# Fitting a minibinder to a KNR4-like protein

Let's begin with a tyrosine, the very last residue of our target, sitting in a loop at the binding site. The target is a putative cell wall assembly and cell proliferation coordinating protein from Flavobacteriaceae, of the KNR4-like family, and we may be seeing just one domain.

Here is the target: MNLDEIITHWKKSGIKLNDASSVNEILELEEILKFKFPSSFKYLYSRINGFKDYDSNEHMFTIYPLERIKIEYFDNQNINFIPFCDYLVNSHQIGFSKLDSKIYINYITEKNFNDIVANTFEESLIEIINNSDKIY

And here is our 83-residue starting binder: MSEYFFKITEEQLLEKIEKFLETGVVKKNEKIKESLRVVFGLPNPEVESLISEEDKELYRSYNEKLFEKHPEIKQRLEDYLNQ

Modelled complex:
């Protein structure tokens, strides 16, 4: 399943998606976060800007728009974690580690994140769509 | 503390809780369970967490408005998360 198939899957599932982000919005976020997003992330967000209006998939996971990624990053105590997804009402988040660019779970009750979801952004979206045990 | 919780409406919060209770699927991961307890204002005092007592009180006071209107939802959450 590639990124275009992922977007089609969300649309067919009835998930409301925000319109595409601009290149400038993506670049501005990289500057603010001091982090370079992988090409797969930039591809996705250049087509859609996360889920609309706090919508979620059938398993209660939400993919954040860019503006929420920024807000949630600065609300976290660990500056090395860049969240782009949460479960339910933000009980835990899925995001990048700035240290290795891999995808981890971050629980709100813990200072550090240690639970890997995937090595790449695209793989993590597949785990989320498939409701993998790795996202819990 | 996530700003998300204070931007959703009470109706949106109720909808999310009802969907969560309807699925009946809770992984046996204590990290998820305690994280959920904290955001629902029902923290387990015997579990250490990064969340300050001040932030726990903010979560509690926010949820209290919903729970006053829907005490059965509060009871269902407590039963579900403490099993």
């Amino acid at each position: 399943m590639n990124l275009d198939e992922i977007i089609t899957h969300w649309k067919k599932s009835g998930i409301k998606l925000n319109d595409a982000s601009s290149v400038n919005e993506i670049l501005e976020l990289e500057e603010i976060l001091k982090f370079k997003f992988p090409s797969s992330f930039k591809y996705l967000y250049s087509r859609i800007n996360g889920f609309k209006d706090y919508d979620s998939n059938e398993h209660m996971f939400t993919i954040y728009p860019l503006e929420r990624i920024k807000i949630e990053y600065f609300d976290n105590q660990n500056i090395n974690f860049i969240p782009f997804c949460d479960y339910l009402v933000n009980s835990h988040q899925i995001g990048f580690s700035k240290l290795d660019s891999k995808i981890y779970i971050n629980y709100i009750t813990e200072k550090n994140f240690n639970d890997i979801v995937a090595n790449t952004f695209e793989e993590s979206l597949i785990e989320i769509i498939n409701n993998s045990d790795k996202i819990y | 503390m996530s700003e998300y919780f204070f931007k959703i409406t009470e109706e949106q919060l109720l909808e999310k809780i009802e969907k969560f209770l309807e699925t009946g699927v809770v992984k046996k991961n204590e990290k998820i369970k305690e994280s959920l307890r904290v955001v629902f204002g029902l923290p387990n005092p015997e579990v250490e967490s990064l969340i300050s007592e001040e932030d726990k009180e903010l979560y509690r006071s926010y949820n209290e408005k919903l729970f006053e209107k829907h005490p059965e939802i509060k009871q269902r959450l407590e039963d579900y998360l403490n099993q």

Every structure and outcome here comes from computation, not from measured affinity. Each round mutates the template, our best binder so far, and is compared with it. Mutated residues always belong to the binder, and the residues they contact to the target.

## Round 1: Asn29Ser and Phe40Lys

Asn29, in a loop, hydrogen-bonds to target Tyr107, while Phe40 in helix 4 rests on Leu88 and Val89. The predicted verdict is greatly reduced binding, so we keep the template. Neither replacement holds a steady contact. Charged lysine probably suits that hydrophobic patch poorly, though the mutations come together.

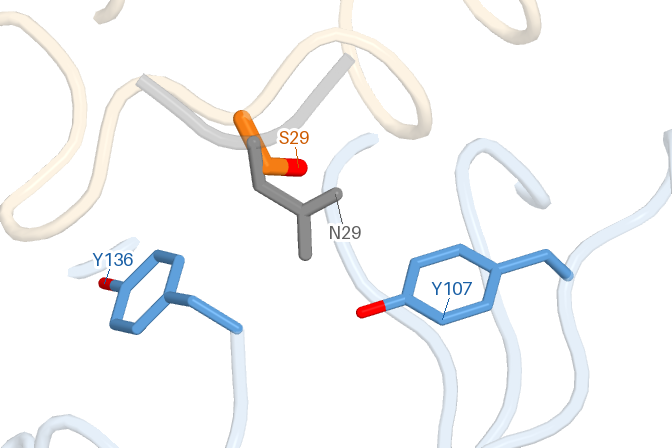
Asn29Ser near Tyr107 and Tyr136, with the old side chain gray, the new one orange and target residues blue. These views use one predicted model apiece and draw its polar contacts as dashes; the discussion ignores those that don't recur across predictions.

## Round 2: Phe20Tyr

Phe20 in helix 2 lies against target Met60 and Leu88. The modelled interface is plausibly as stable as before, and the template stays. Tyrosine keeps Leu88 but loses Met60, apparently at little cost.

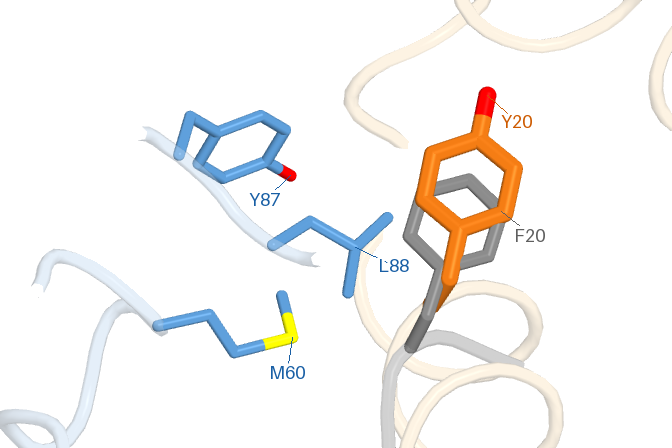
Phe20Tyr beside target Met60, Tyr87 and Leu88.

## Round 3: Lys27Ser and Val39Ile

Lys27 in helix 3 has no lasting partner, and Val39 in helix 4 touches target Val89. Following these mutations, the complex is predicted to be about equally stable, so neither is kept. Serine also lacks a partner. Isoleucine adds Ile108, but binder Glu3 and Lys16 lose packing.

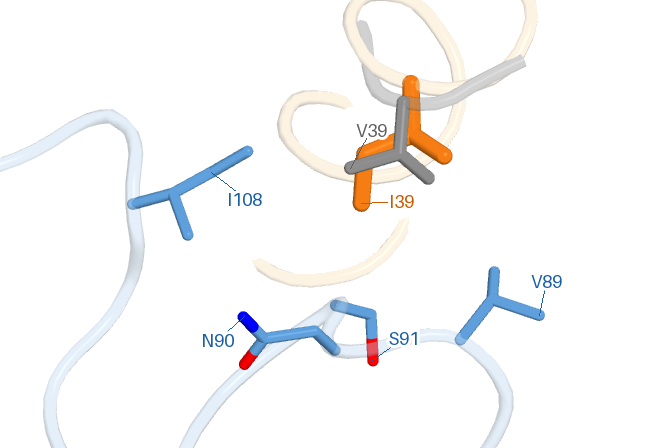
Val39Ile among target Val89, Asn90, Ser91 and Ile108.

## Round 4: Ile8Leu and Leu50Gly

Both sit in loops, Ile8 against target Tyr54 and Leu50 against Gln77, Glu110 and Lys111. The computed verdict is essentially unchanged binding, and the template stands. Leu8 only grazes Val89, while Gly50 hydrogen-bonds to Gln77 through its backbone, perhaps making up for lost packing.

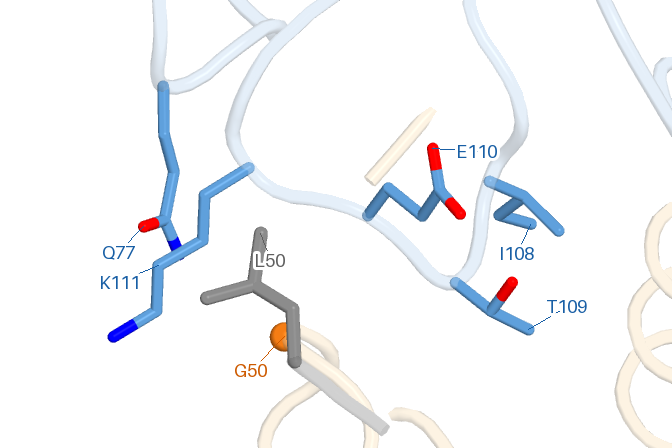
Leu50Gly near target Gln77, Glu110 and Lys111.

## Round 5: Val38Thr

Val38 in helix 4 leans on target Ile108. The predicted interface is about as stable as before, so valine stays. Threonine, with its similar branched shape, preserves that contact.

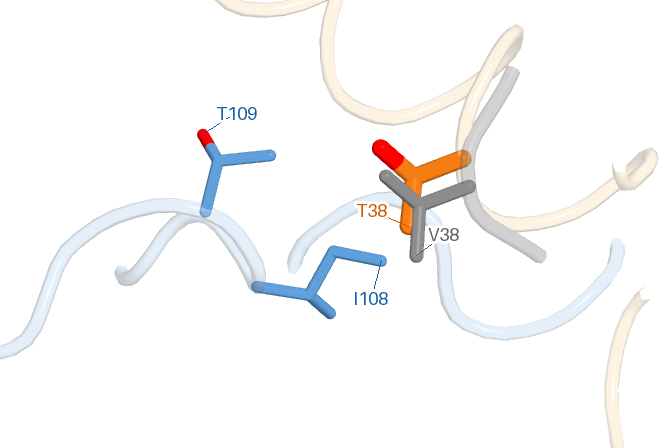
Val38Thr beside target Ile108 and Thr109.

## Round 6: Ile8Tyr and Ile32Val

Ile8 touches target Tyr54, and Ile32 in helix 4 meets His92, Tyr107 and our terminal Tyr136. Following this pair, the modelled complex is more stable, and it becomes the template. Tyr8 spans Tyr54 and Val89, while Val32 trades Tyr107 for Tyr87. The broad ring may cover the hydrophobic surface better, but we can't divide the credit.

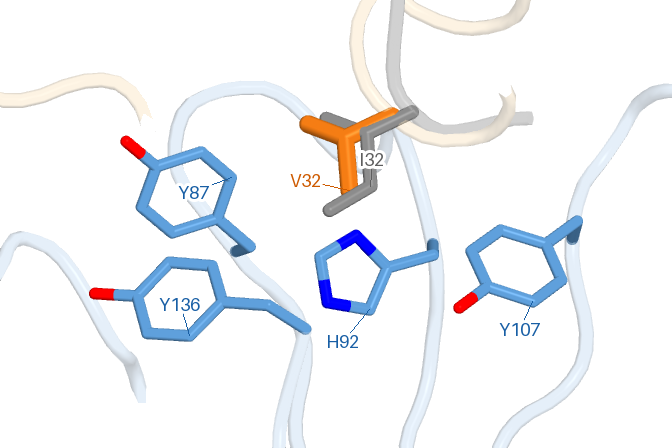
Ile32Val among target Tyr87, His92, Tyr107 and Tyr136.

## Round 7: Val39Met

Val39 now only brushes target Val89, Asn90, Ser91 and Ile108. The verdict is no real change in predicted binding, and we keep valine. Methionine settles against Val89 and Ile108, but the binder's N-terminus loses its hydrogen bonds to Asp75, possibly offsetting that.

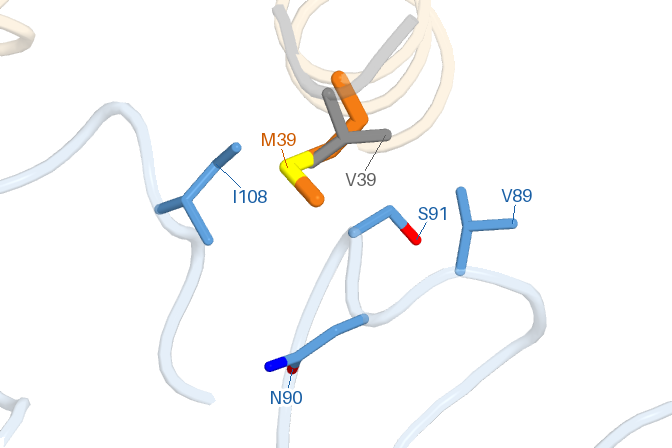
Val39Met facing target Val89 and Ile108.

## Round 8: Lys7Gln and Ser35Ala

Lys7 in helix 1 skims target Tyr54. Ser35 in helix 4 sits against Ser91 and hydrogen-bonds to its backbone. The computed interface is plausibly just as stable, leaving the template in place. Gln7 hydrogen-bonds to Tyr54, and Ala35 retains the packing, so serine's hydroxyl may be dispensable.

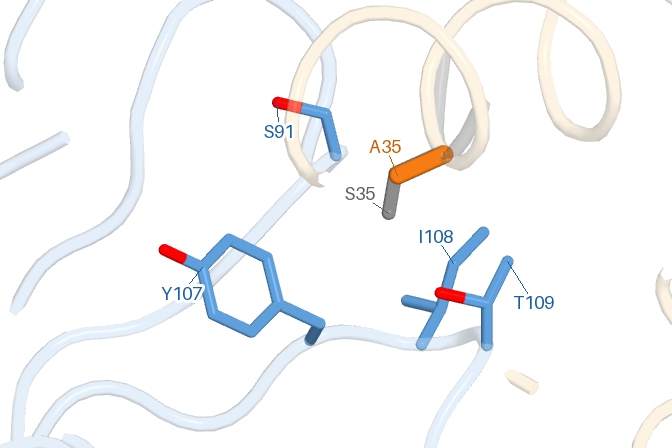
Ser35Ala beside target Ser91, Tyr107 and Ile108.

## Round 9: Ser2Lys and Asn29Ser

Ser2, in the opening loop, hydrogen-bonds to target Glu72 and Asn90, and Asn29 now to the Tyr136 backbone. Afterwards, the complex is predicted to be similarly stable, and neither is adopted. Lys2 bonds to Asn76 instead, while Ser29 makes only glancing contacts. That tolerance points toward Phe40Lys as the trouble in round 1.

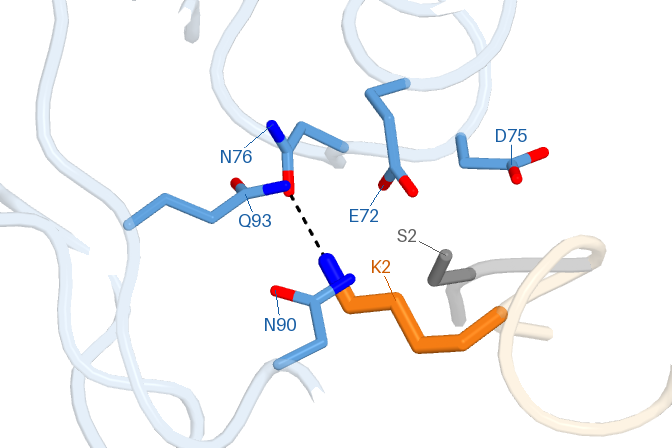
Ser2Lys near target Glu72, Asn76 and Asn90.

## Round 10: Tyr4Asp and Leu50Gln

Tyr4 in helix 1 covers target Tyr54, Arg68 and Ile71, and Leu50 touches Glu110 and Lys111. The modelled verdict is roughly unchanged binding, so the template holds. Asp4 has no stable partner, whereas Gln50 adds hydrogen bonds to the Ile108 and Thr109 backbones. Loss and gain may cancel.

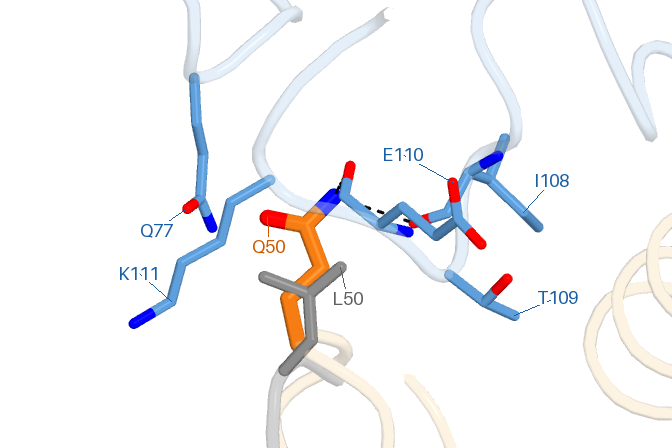
Leu50Gln along target Ile108, Thr109, Glu110 and Lys111.

## Round 11: Ser2Thr and Phe40Asp

Ser2 bonds to target Glu72 and Asn90, and Phe40 covers Leu88 and Val89. The predicted interface is far less stable, and we discard the pair. No reliable binding pose emerges, so we can't read new contacts. Again, a charge facing that hydrophobic patch is the likely culprit, though untested alone.

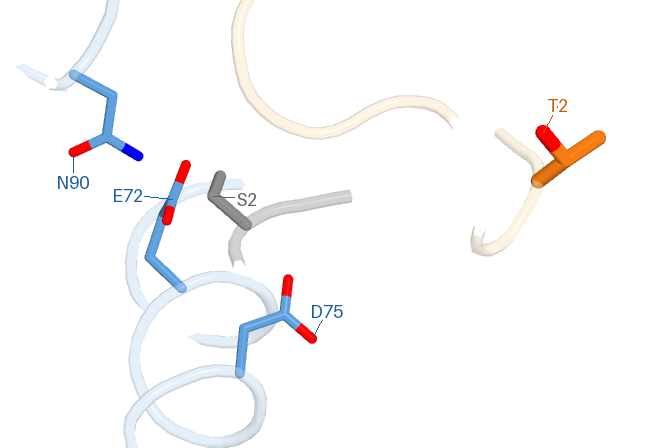
Ser2Thr, superimposed on the template's pose, near target Glu72, Asp75 and Asn90.

## Round 12: Leu36Val

Leu36 in helix 4 presses on target Leu88 and Ser91. Following this mutation, the computed complex is more stable, giving us a new template. Valine touches only Leu88. Elsewhere, binder Lys7 reaches Tyr54, Val25 reaches Tyr136, and Lys16 hydrogen-bonds to the Leu88 backbone. The smaller side chain may let the binder seat better.

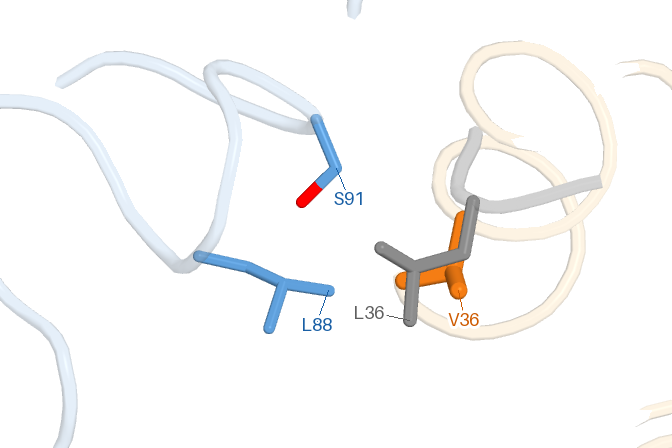
Leu36Val beside target Leu88 and Ser91.

## Round 13: Val25Ala and Leu50Met

Val25 in helix 3 touches target Tyr136. Leu50 contacts Gln77, Glu110 and Lys111, with a backbone hydrogen bond to Thr109. The predicted verdict is about the same binding, so we take neither. Alanine nearly lets go of Tyr136, while methionine keeps leucine's contacts and adds packing against Thr109, perhaps compensating.

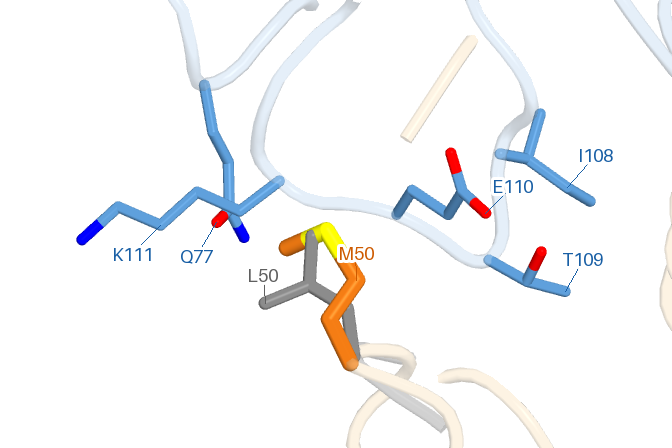
Leu50Met near target Gln77, Thr109, Glu110 and Lys111.

## Round 14: Glu3Arg and Leu50Gly

Glu3 in helix 1 rests on target Ile71, and Leu50 still lies against Gln77, Glu110 and Lys111. The modelled interface is plausibly more stable, and both mutations enter the template. Arg3 keeps Ile71 and engages Asp75 through a salt bridge and a backbone hydrogen bond. Gly50 retains only the backbone bond to Thr109. Charge complementarity is an appealing explanation, but arginine isn't tested alone.

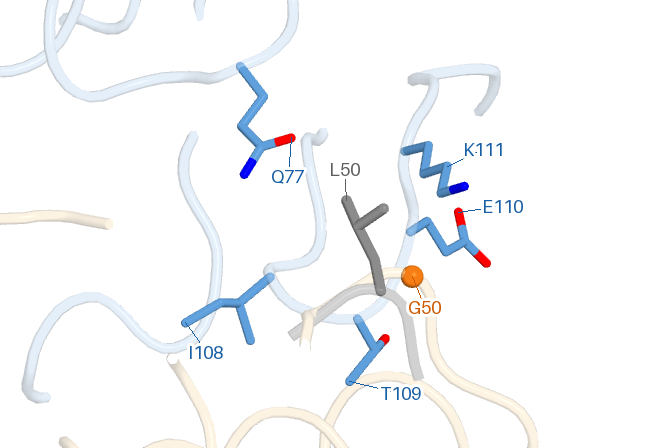
Leu50Gly near target Gln77, Thr109 and Glu110.

## Round 15: Phe20Leu and Val39Ile

Phe20 contacts target Met60, Tyr87 and Leu88, and Val39 meets Val89, Ser91 and Ile108. With these mutations, the complex is expected to be about equally stable, and the template remains. Leu20 holds only Leu88, Ile39 adds Asn90, and binder Arg3 loses its salt bridge, so that bridge may not be essential.

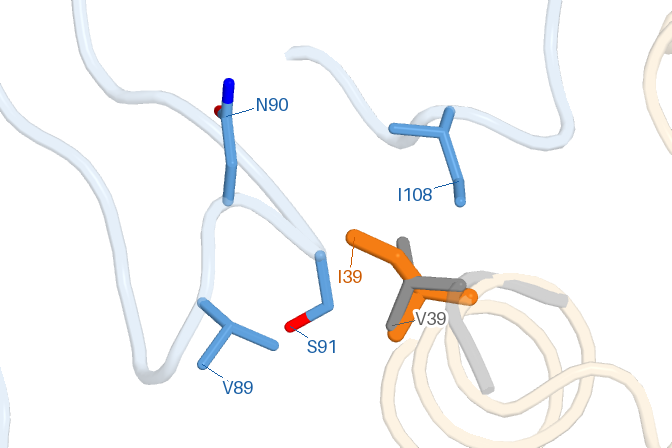
Val39Ile against target Val89, Asn90, Ser91 and Ile108.

## Round 16: Ser35Asn and Ser49Glu

Ser35 touches target Ser91, and Ser49, in a loop, grazes Thr109. The computed verdict is little change in binding, so both serines stay. Asn35 extends to Tyr107 and hydrogen-bonds to Ile108 and Thr109, while Glu49 bonds to Thr109 backbone to backbone. These extra contacts don't explain the flat result.

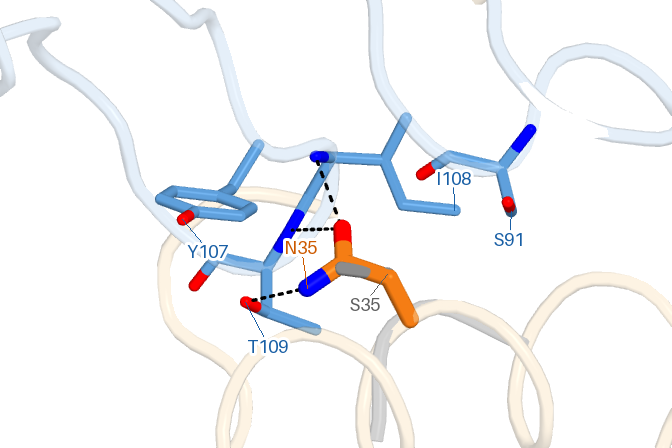
Ser35Asn among target Ser91, Tyr107, Ile108 and Thr109.

## Round 17: Asn29Leu and Ser35Thr

Asn29 lies against target Tyr136 and hydrogen-bonds to its backbone, while Ser35 touches Ser91. The predicted interface is less stable, and we set the pair aside. Leu29 keeps the packing without the bond. Thr35 bonds to the Ser91 backbone and also meets Tyr107, Ile108 and Thr109. Either the lost bond or crowding could be responsible.

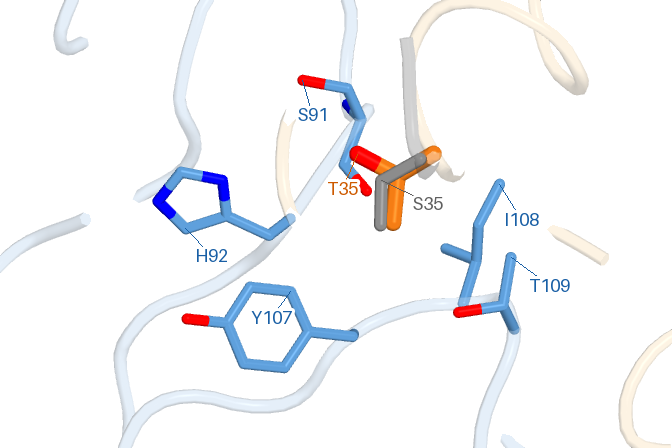
Ser35Thr among target Ser91, Tyr107, Ile108 and Thr109.

## Round 18: Gln12His and Ser35Leu

Gln12 in helix 2 brushes target Tyr54, and Ser35 rests on Ser91. Following these mutations, the modelled complex is much less stable, so neither survives. His12 lies against Tyr54, and Leu35 spreads across Ser91, His92, Tyr107, Ile108 and Thr109. Binder Lys31 loses its Asp115 salt bridge and its packing against Glu110, suggesting displacement.

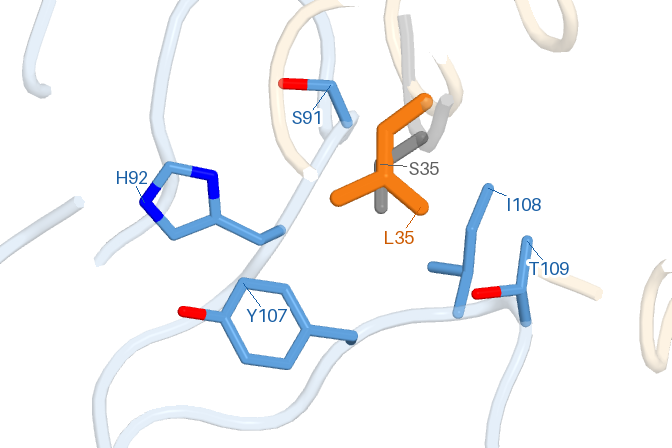
Ser35Leu with Gln12His, shown beside target Ser91, His92 and Tyr107.

## Round 19: Ser35Leu

Now Ser35, still against target Ser91, changes alone. The predicted verdict is sharply reduced binding, and the template stays. Leucine meets Ser91, His92, Tyr107 and Thr109, and binder Lys31 suffers the same losses, so this mutation is sufficient. Since alanine and asparagine are tolerated, I'd infer that this partly polar spot dislikes hydrophobic bulk.

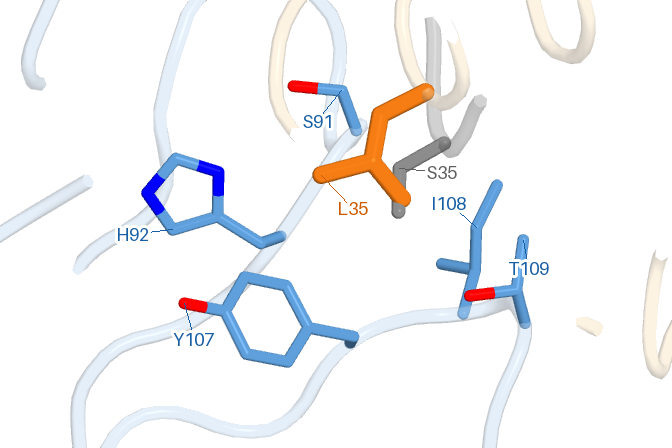
Ser35Leu alone, among target Ser91, His92, Tyr107 and Thr109.

## What this target wants

Our best design comes from round 14 and carries Glu3Arg, Ile8Tyr, Ile32Val, Leu36Val and Leu50Gly. Its predicted binding is far better than the starting binder's, with a confidently modelled interface.

Here is its sequence: MSRYFFKYTEEQLLEKIEKFLETGVVKKNEKVKESVRVVFGLPNPEVESGISEEDKELYRSYNEKLFEKHPEIKQRLEDYLNQ

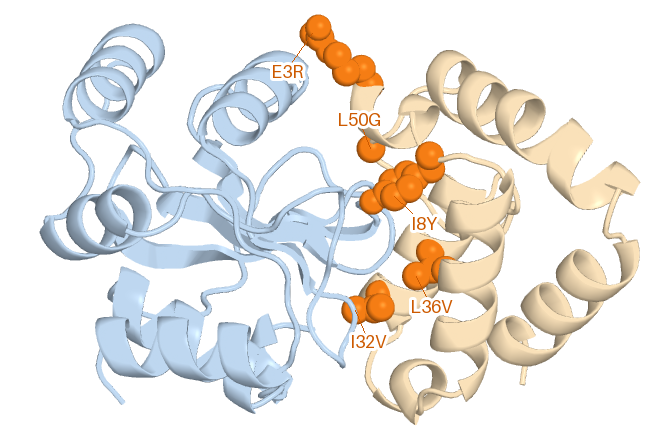
The final complex, with the target pale blue, the binder pale orange and side chains that differ from the start as orange spheres.

The predictions favor hydrophobic cover for target Leu88 and Val89, supplied by binder Phe5, Tyr8, Phe20, Val36, Val39 and Phe40. Valine beats leucine at 36, while 20 and 39 accept other hydrophobic side chains. Tyr8 and Val32 succeed as a pair, the ring against target Tyr54 and the valine against His92 and Tyr136.

Around that core, they favor polar partners: binder Arg3 for target Asp75, Lys31 for Glu110 and Asp115, and Asn29 for the Tyr136 backbone. Position 50 is permissive, with even glycine holding target Thr109 through its backbone.

Above all, the predictions favor keeping position 35 small or polar and 40 hydrophobic. Avoid leucine at 35 and, probably, any charge at 40, and remember that more contacts need not mean better predicted binding.